Editing a minibinder against the bleomycin resistance protein

Target, the bleomycin resistance protein from Flavobacterium (possibly one domain of it): MIEHIHPKLPMRNRAQTVEFYEKFLKFADVSAMPYPEYLILEKDNCELHFFLFENLVPEENYGQIYLRVRDIKSFYNELLSRNVPIHPNGNLEEKPWGQLEFSMLDPDNNLLTFGESL

Starting design, an 88-residue minibinder: MLEVYIFDFENGLTLTIFNEDVSRRTSVRADEAAETLYRIFEAEAEEEGREMPDYEAFYEEVFGDGDLESLERFLDEQGIRYQVFDLN

Co-folded model of the target and the binder:
């Protein structure tokens, strides 16, 4: 029985990844040990894991996650009110697959897509 | 057209550079962004028949001290849209 799934994404700089996700998305660093090569972030009982890959070439990074959210219009507007870096071509939009979505990139070109069913 | 996001982290600047093709993006330290910008400008200059400076001269002009003010000035002079995201 699989209980949970946690995405694992590359990062080039642990401190920068922590700063980005804490400031803009209000994730918390819940790593039990300050292990420099690994990071665990948590928000709303969801975990994101990061592994250090200092030589990552951002243009070759296909790291992506889909975050299913509730009340996406309110969530999106709150992010805008705090000047969160929304993808310039990824503003909140209704998609043909029945989702209302927006997206953003983190410092390592990982793509975060946020969606809610219409 | 180019758009640039500048992240002002405690330990340095990082840029995400977007072009008209939204599938093409990169995120580099400020001093590493010079090569990316140089290649974009080199392609434009070739198309228009204009001369480019040496890469070393270009790098020094754009990123001298690698600080935010120098980068902002360069982007403004080139008419490139940018936003600064302060992470402190």

The site on the target includes helix residues Q16, E19, F20, K23, F24, P58 and E59, a loop running from N83 to N89, the loop pair R12 and N13, and a stretch from L105 to N109. The binder meets it mainly with its strands and adjoining loops. All structures and binding effects here are computed, and none is measured in a laboratory. Each trial edits the binder in the working design, the best one so far.

1. What happens with Y5W and F7V, both in the binder's first strand? Result: Computed binding goes down sharply, and the starting design stays. Y5 packs against target P85 and P88 and hydrogen-bonds to the backbone of target I86, while F7 lies against target F20, F24 and P85. The variant has no reliable placement on the target. Tryptophan lacks the hydroxyl and valine is much shorter than phenylalanine, so either edit could be responsible.

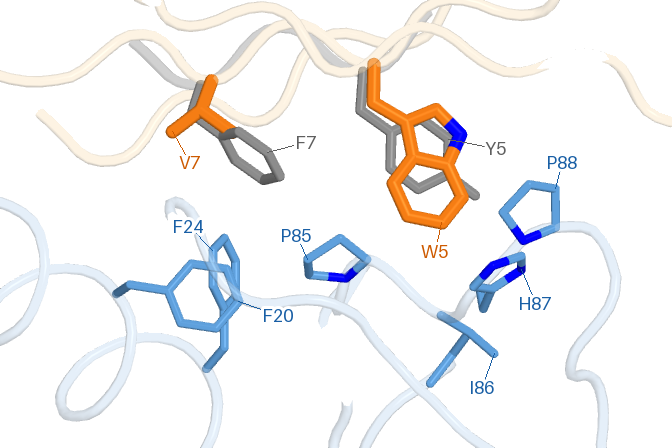
Y5W and F7V, overlaid on the earlier design's pose near target F20, F24 and P85 to P88, with old side chains gray, new ones orange and target residues blue. Here and below, any dashes link polar atoms that lie close in one sampled model; a bond that most other predictions lack is treated as absent in the text.

2. How does the design fare with N11D and E20L in loops and R29Y in the third strand? Result: Computed binding goes up, and all three edits enter the working design. Like the asparagine before it, D11 hydrogen-bonds to target N13 and Q16. E20 and R29 have no lasting contacts, whereas L20 packs against target P88 and Y29 brushes target R12, N13 and Q16. Binder Y5 also gains packing on target I86, and binder L87 loses it on target E19. Leucine against a nonpolar proline ring is a plausible gain, but no edit is tested alone.

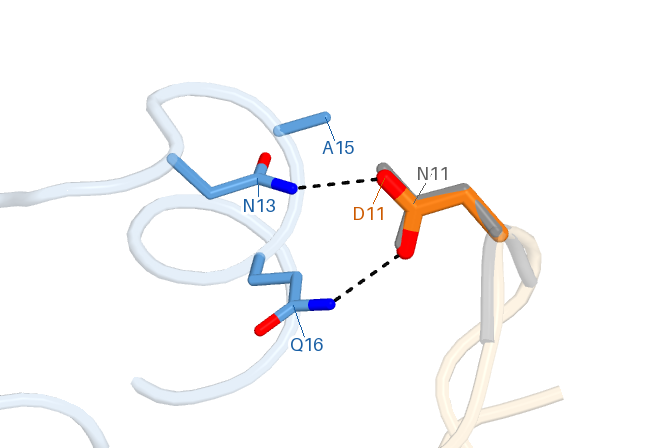
N11D beside target N13, A15 and Q16.

3. What follows from E3Q and F7H in the first strand? Result: Computed binding goes down, so neither edit is kept. Q3 rests on target P88 just as E3 does. H7 still reaches target P85 but loses the phenylalanine's contacts with target F20 and F24. The likelier cause is that a smaller, more polar ring covers this hydrophobic patch poorly.

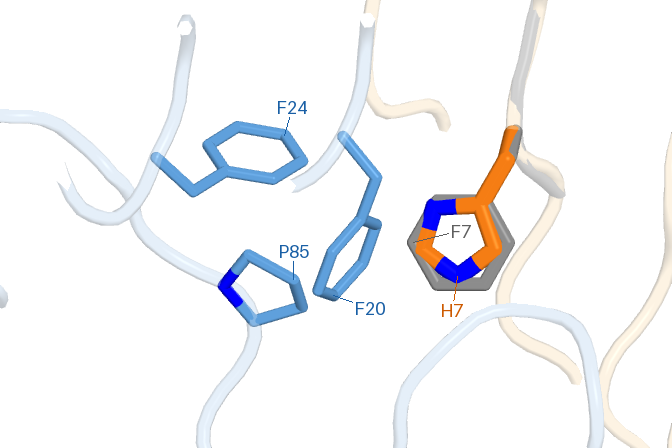
F7H beside target F20, F24 and P85.

4. What do Y5I in the first strand, V28I in the third strand and E72K in the third helix do together? Result: There is a large drop in computed binding, and the edits are discarded. No dependable bound structure emerges. In the working design, V28 only grazes target R12 and E72 has no regular contact. Suspicion therefore falls on Y5I, which removes both the ring lying along target P85, I86 and P88 and the hydroxyl able to bond to the backbone there.

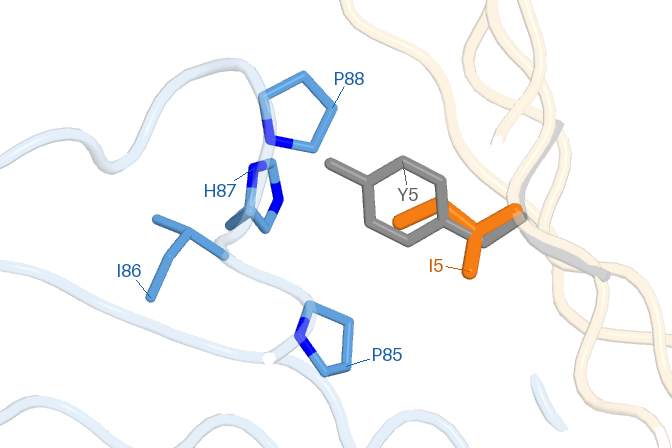
Y5I beside target P85, I86, H87 and P88.

5. How do F9Q, T14H and S27Y, one in each of the first three strands, affect the design? Result: Computed binding goes far down, and the working design stands. F9 packs against target Q16, E19, F20 and P107, and T14 hydrogen-bonds to target Q16. S27 hydrogen-bonds to target R12 and the backbone of P107, and touches target P58. The variant cannot be placed with confidence. It trades a hydrophobic ring for an amide and two small polar groups for rings, and these effects cannot be separated.

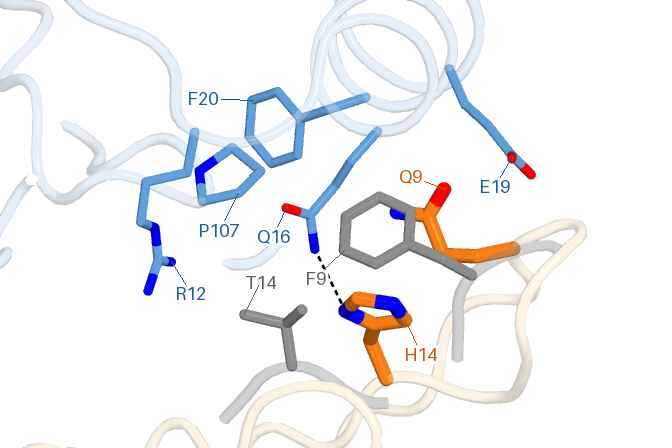
F9Q and T14H among target R12, Q16, E19, F20 and P107.

6. What is the effect of T16D in the second strand with S27Q in the third? Result: The pair takes computed binding down and is dropped. D16 loses the threonine's light touch on target L105 and N109. Q27 packs against target N109 but gives up the serine's contacts with target R12, P58 and P107. Binder T14 also loses its bond to target Q16 and binder T26 its contact with target E59, though binder L87 regains target E19. Glutamine may be too long to bond where serine does, and a charge near target L105 may also be unwelcome.

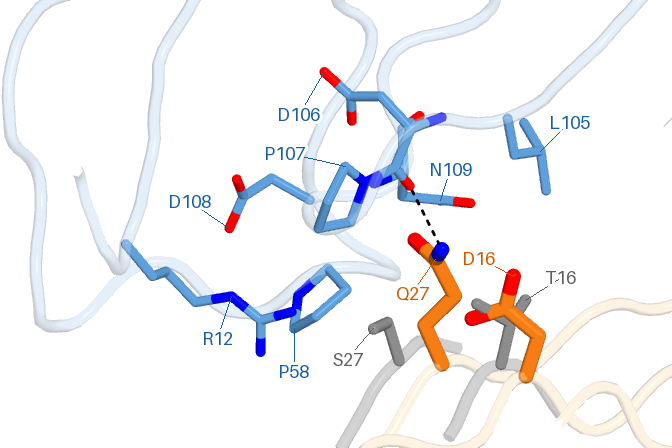
S27Q and T16D near target R12, P58 and L105 to N109.

7. What does the single loop edit D11F do? Result: Computed binding goes down steeply, and D11 stays. The aspartate hydrogen-bonds to target N13 and Q16 and packs against Q16, while phenylalanine holds no contact at all. Binder L87 picks up target E19, which does not compensate. This edit stands alone, so the cost belongs to position 11, probably because a nonpolar ring cannot hydrogen-bond with the target's amides as asparagine and aspartate can.

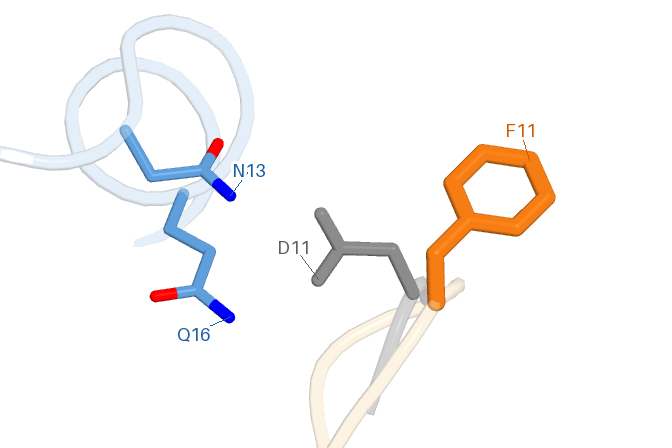
D11F beside target N13 and Q16.

8. What comes of pairing Y5I with F7Y in the first strand? Result: Computed binding goes down by a wide margin, and the pair is set aside. The variant has no trustworthy position on the target. F7Y preserves the ring that faces target F20, F24 and P85, whereas Y5I removes the ring and hydroxyl facing the target's P85 to P88 loop. Y5I is the more drastic change, though this trial cannot clear F7Y.

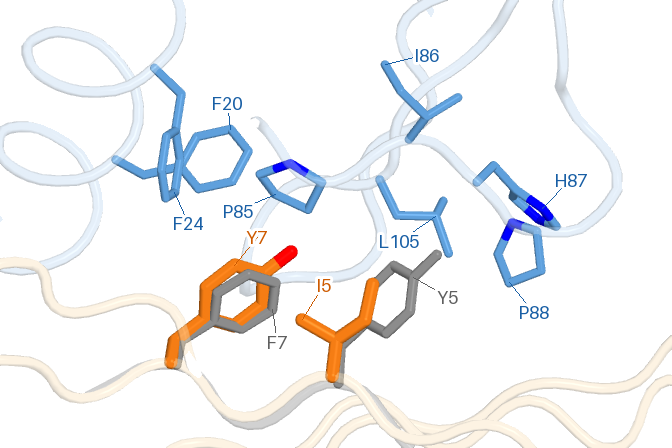
F7Y and Y5I near target F20, F24, P85 to P88 and L105.

9. How does Y5I fare alongside E42D and E60R, in the first and second helices? Result: A large fall in computed binding leaves the working design unchanged. Again the bound arrangement is uncertain. Neither glutamate has a persistent target contact, so Y5 is the only interface residue altered. Y5I has now accompanied heavy losses with different partners, which suggests that a short, branched side chain cannot replace the tyrosine.

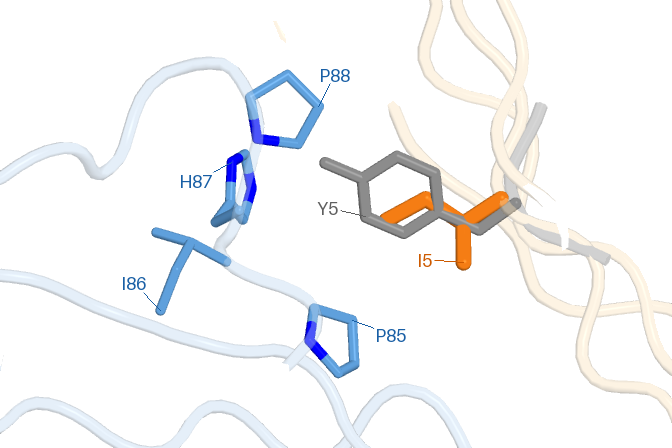
Y5I against the target loop from P85 to P88.

10. What happens with F18Y in the second strand and R25Y in the third? Result: Computed binding goes up, and both edits are carried forward. Y18 keeps the phenylalanine's packing on target H87, P88 and L105. Y25 keeps the arginine's contact with target L105 and its backbone hydrogen bond to target N109, and adds packing on target H87. A flat ring may cover this histidine and leucine better than a flexible, charged chain, although the credit cannot be divided between the edits.

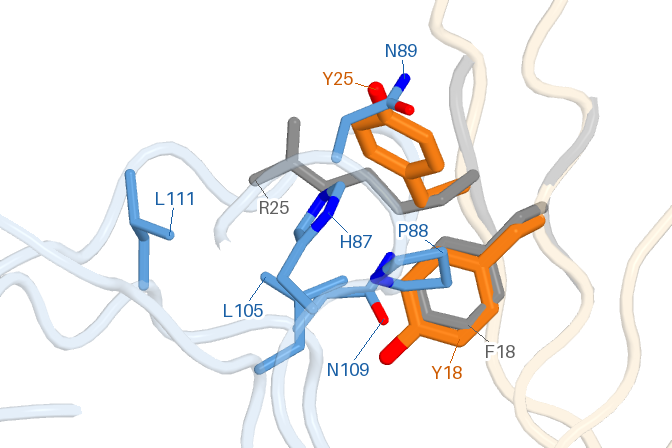
R25Y and F18Y near target H87, P88, N89, L105, N109 and L111.

11. What do Y5I, the second-strand reversal Y18F and the helix edit E72K do together? Result: They send computed binding far down, and none is adopted. No convincing complex is predicted. Phenylalanine at position 18 packs on target H87, P88 and L105 in earlier working designs, and E72 makes no stable contact. The loss of Y5 from the target's P85 to P88 loop is again the simplest explanation.

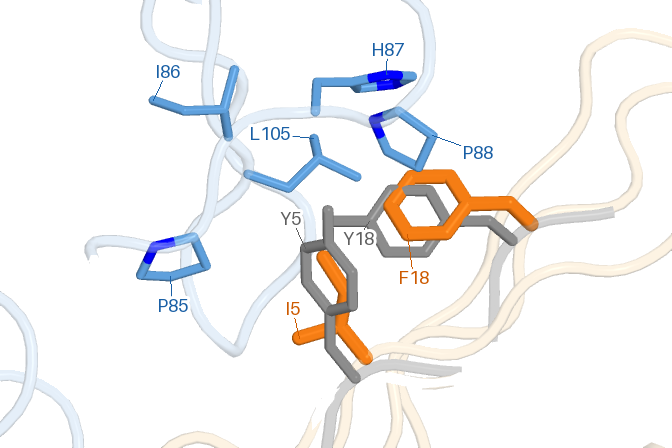
Y18F and Y5I near target P85 to P88 and L105.

12. What follows from Y29R in the third strand and F85W in the fourth? Result: Computed binding goes down heavily, so the working design is retained. Y29 only skims target R12, N13 and Q16, while binder F85 packs against target F24, N83 and P85. The variant's placement is unreliable. Since the starting design already has arginine at position 29, crowding by the larger tryptophan seems more likely, but it is not isolated.

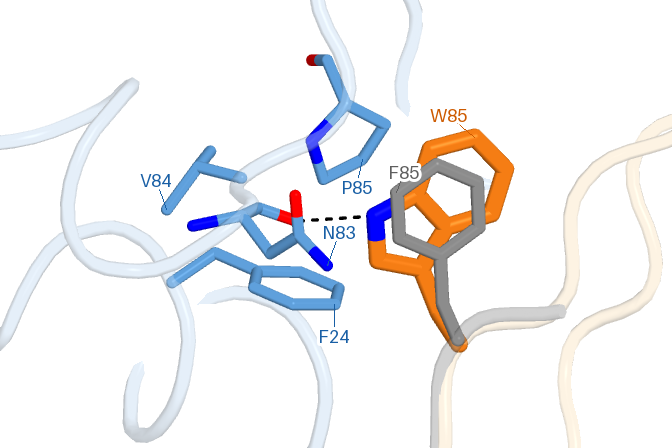
F85W beside target F24, N83, V84 and P85.

13. How does the design respond to F9M in the first strand and F85L in the fourth? Result: The loss in computed binding is large, and both phenylalanines stay. F9 covers target Q16, E19, F20 and P107, and binder F85 covers target F24, N83 and P85. With the replacements, no clear binding position is found. Both are still hydrophobic, so the shape of a flat ring probably matters at one or both positions.

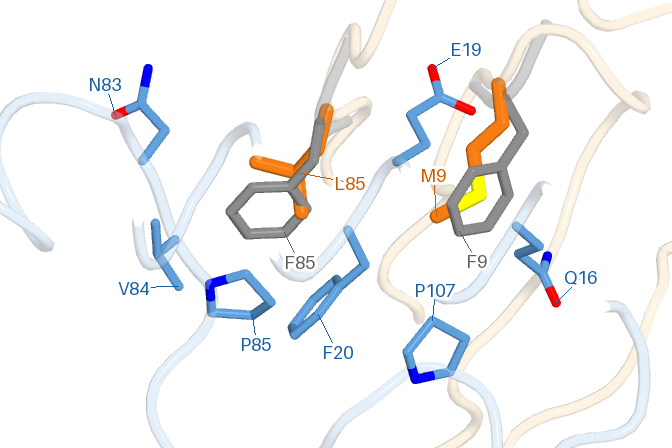
F9M and F85L near target Q16, E19, F20, N83 to P85 and P107.

14. What is the effect of the loop edit D11T with Y25W and S27Q in the third strand? Result: Computed binding goes down a long way, and the edits are left behind. The variant does not settle reliably on the target. Threonine may fall short of the bonds D11 makes to target N13 and Q16, and tryptophan may be too bulky against target H87 and L105. Q27 already fails in trial 6 to reproduce the serine's bonds to target R12 and P107. Any of the three could contribute.

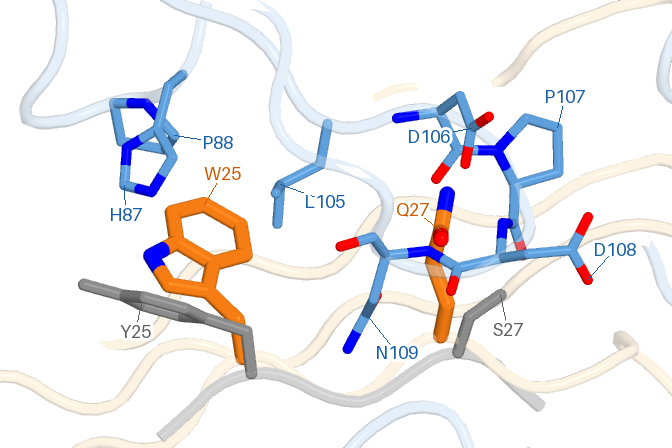
Y25W and S27Q, overlaid on the earlier design's pose near target H87, P88 and L105 to N109.

15. What does F7Y do on its own in the first strand? Result: Computed binding goes up, and Y7 joins the working design. The tyrosine packs against target F20, F24 and P85, just as phenylalanine does. No new hydrogen bond appears, so the contacts do not explain the gain. The outcome does point further toward Y5I as the problem in trial 8, although the working design has changed since then.

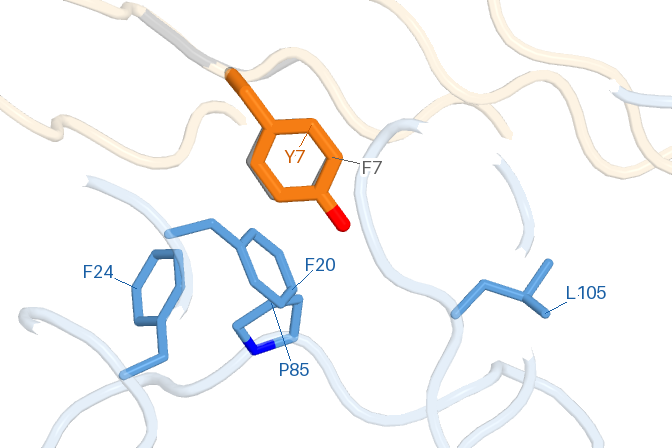
F7Y beside target F20, F24, P85 and L105.

16. What does F9Y do on its own in the same strand? Result: Here computed binding goes down, and F9 is kept. Y9 still packs on target Q16 and E19 but loses target F20 and P107. Binder S27 also loses a hydrogen bond to target R12 and its bond to the backbone of P107, while gaining one to target N109. The hydroxyl probably fits poorly in a space suited to a plain ring, disturbing nearby contacts.

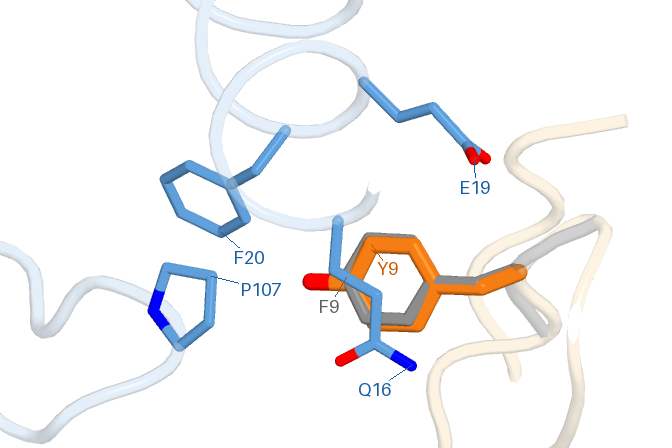
F9Y beside target Q16, E19, F20 and P107.

17. What comes of Y5V, T26Y and V84N, in the first, third and fourth strands? Result: Computed binding goes down markedly, and the working design holds. V5 merely grazes target P85, losing the tyrosine's packing on target I86 and P88 and its bond to the I86 backbone. Y26 touches target E59 as threonine does, and N84 loses the valine's faint contact with target N83. The clearest damage is at position 5, where valine appears too short.

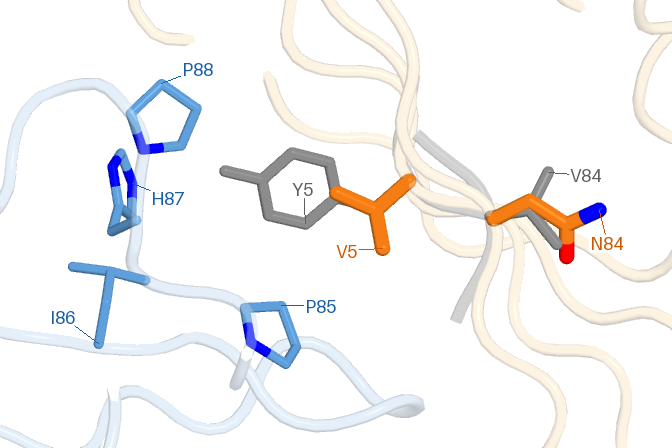
Y5V and V84N with target P85, I86, H87 and P88.

18. How do Y5F and F9L in the first strand fare with V84I in the fourth? Result: Computed binding goes down greatly, and the edits are not kept. The complex cannot be modelled with confidence. F5 preserves the ring but has no hydroxyl to offer the backbone of target I86, and L9 removes the ring that meets target F20 and P107. Binder V84 has only slight contact with target N83. The first two edits are the likelier causes, so the value of the Y5 hydroxyl alone remains unsettled.

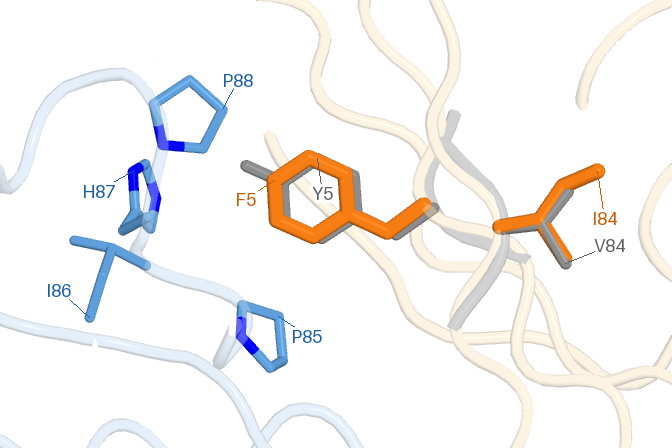
Y5F and V84I with target P85 to P88.

The best design overall comes from trial 15 and carries F7Y, N11D, F18Y, E20L, R25Y and R29Y. Its computed binding is far above that of the start, and its interface is predicted with confidence. In it, binder Y29 packs on target R12 and binder R24 forms a salt bridge with target E59.

Final design: MLEVYIYDFEDGLTLTIYNLDVSRYTSVYADEAAETLYRIFEAEAEEEGREMPDYEAFYEEVFGDGDLESLERFLDEQGIRYQVFDLN

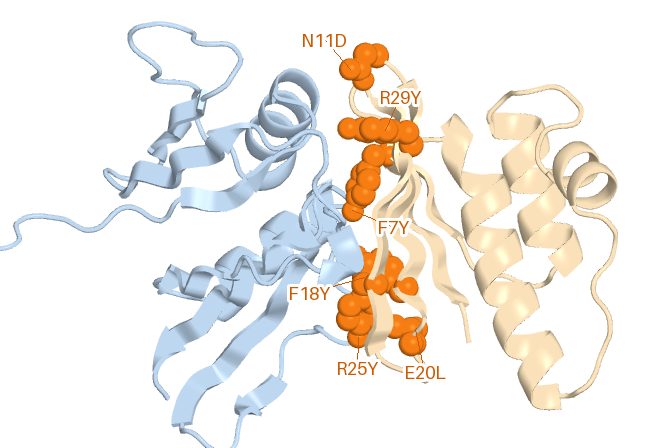
The whole final complex, with the target pale blue, the binder pale orange and side chains that differ from the start as orange spheres.

Against this target, the predictions favor aromatic rings of the right size across the hydrophobic surface. Binder position 5 prefers tyrosine, lying along target P85 to P88 and bonding to the I86 backbone. Every variant replacing it fares far worse, though each has other edits too. Against target F20 and F24, position 7 does better with tyrosine than phenylalanine, while phenylalanine is favored at positions 9 and 85. Tyrosines at 18 and 25 are favored as a pair over target H87 and L105, and leucine at 20, introduced with other edits, adds packing on target P88.

At the polar part of the site, the predictions favor compact hydrogen-bonding side chains: aspartate or asparagine at binder position 11 for target N13 and Q16, threonine at 14 for target Q16, and serine at 27 for target R12 and P107. The clearest things to avoid are phenylalanine at 11 and tyrosine at 9, each unfavorable alone. The combined edits also argue against replacing the rings at 5, 7, 9 and 85 with smaller side chains, or adding bulk at 27 and 85.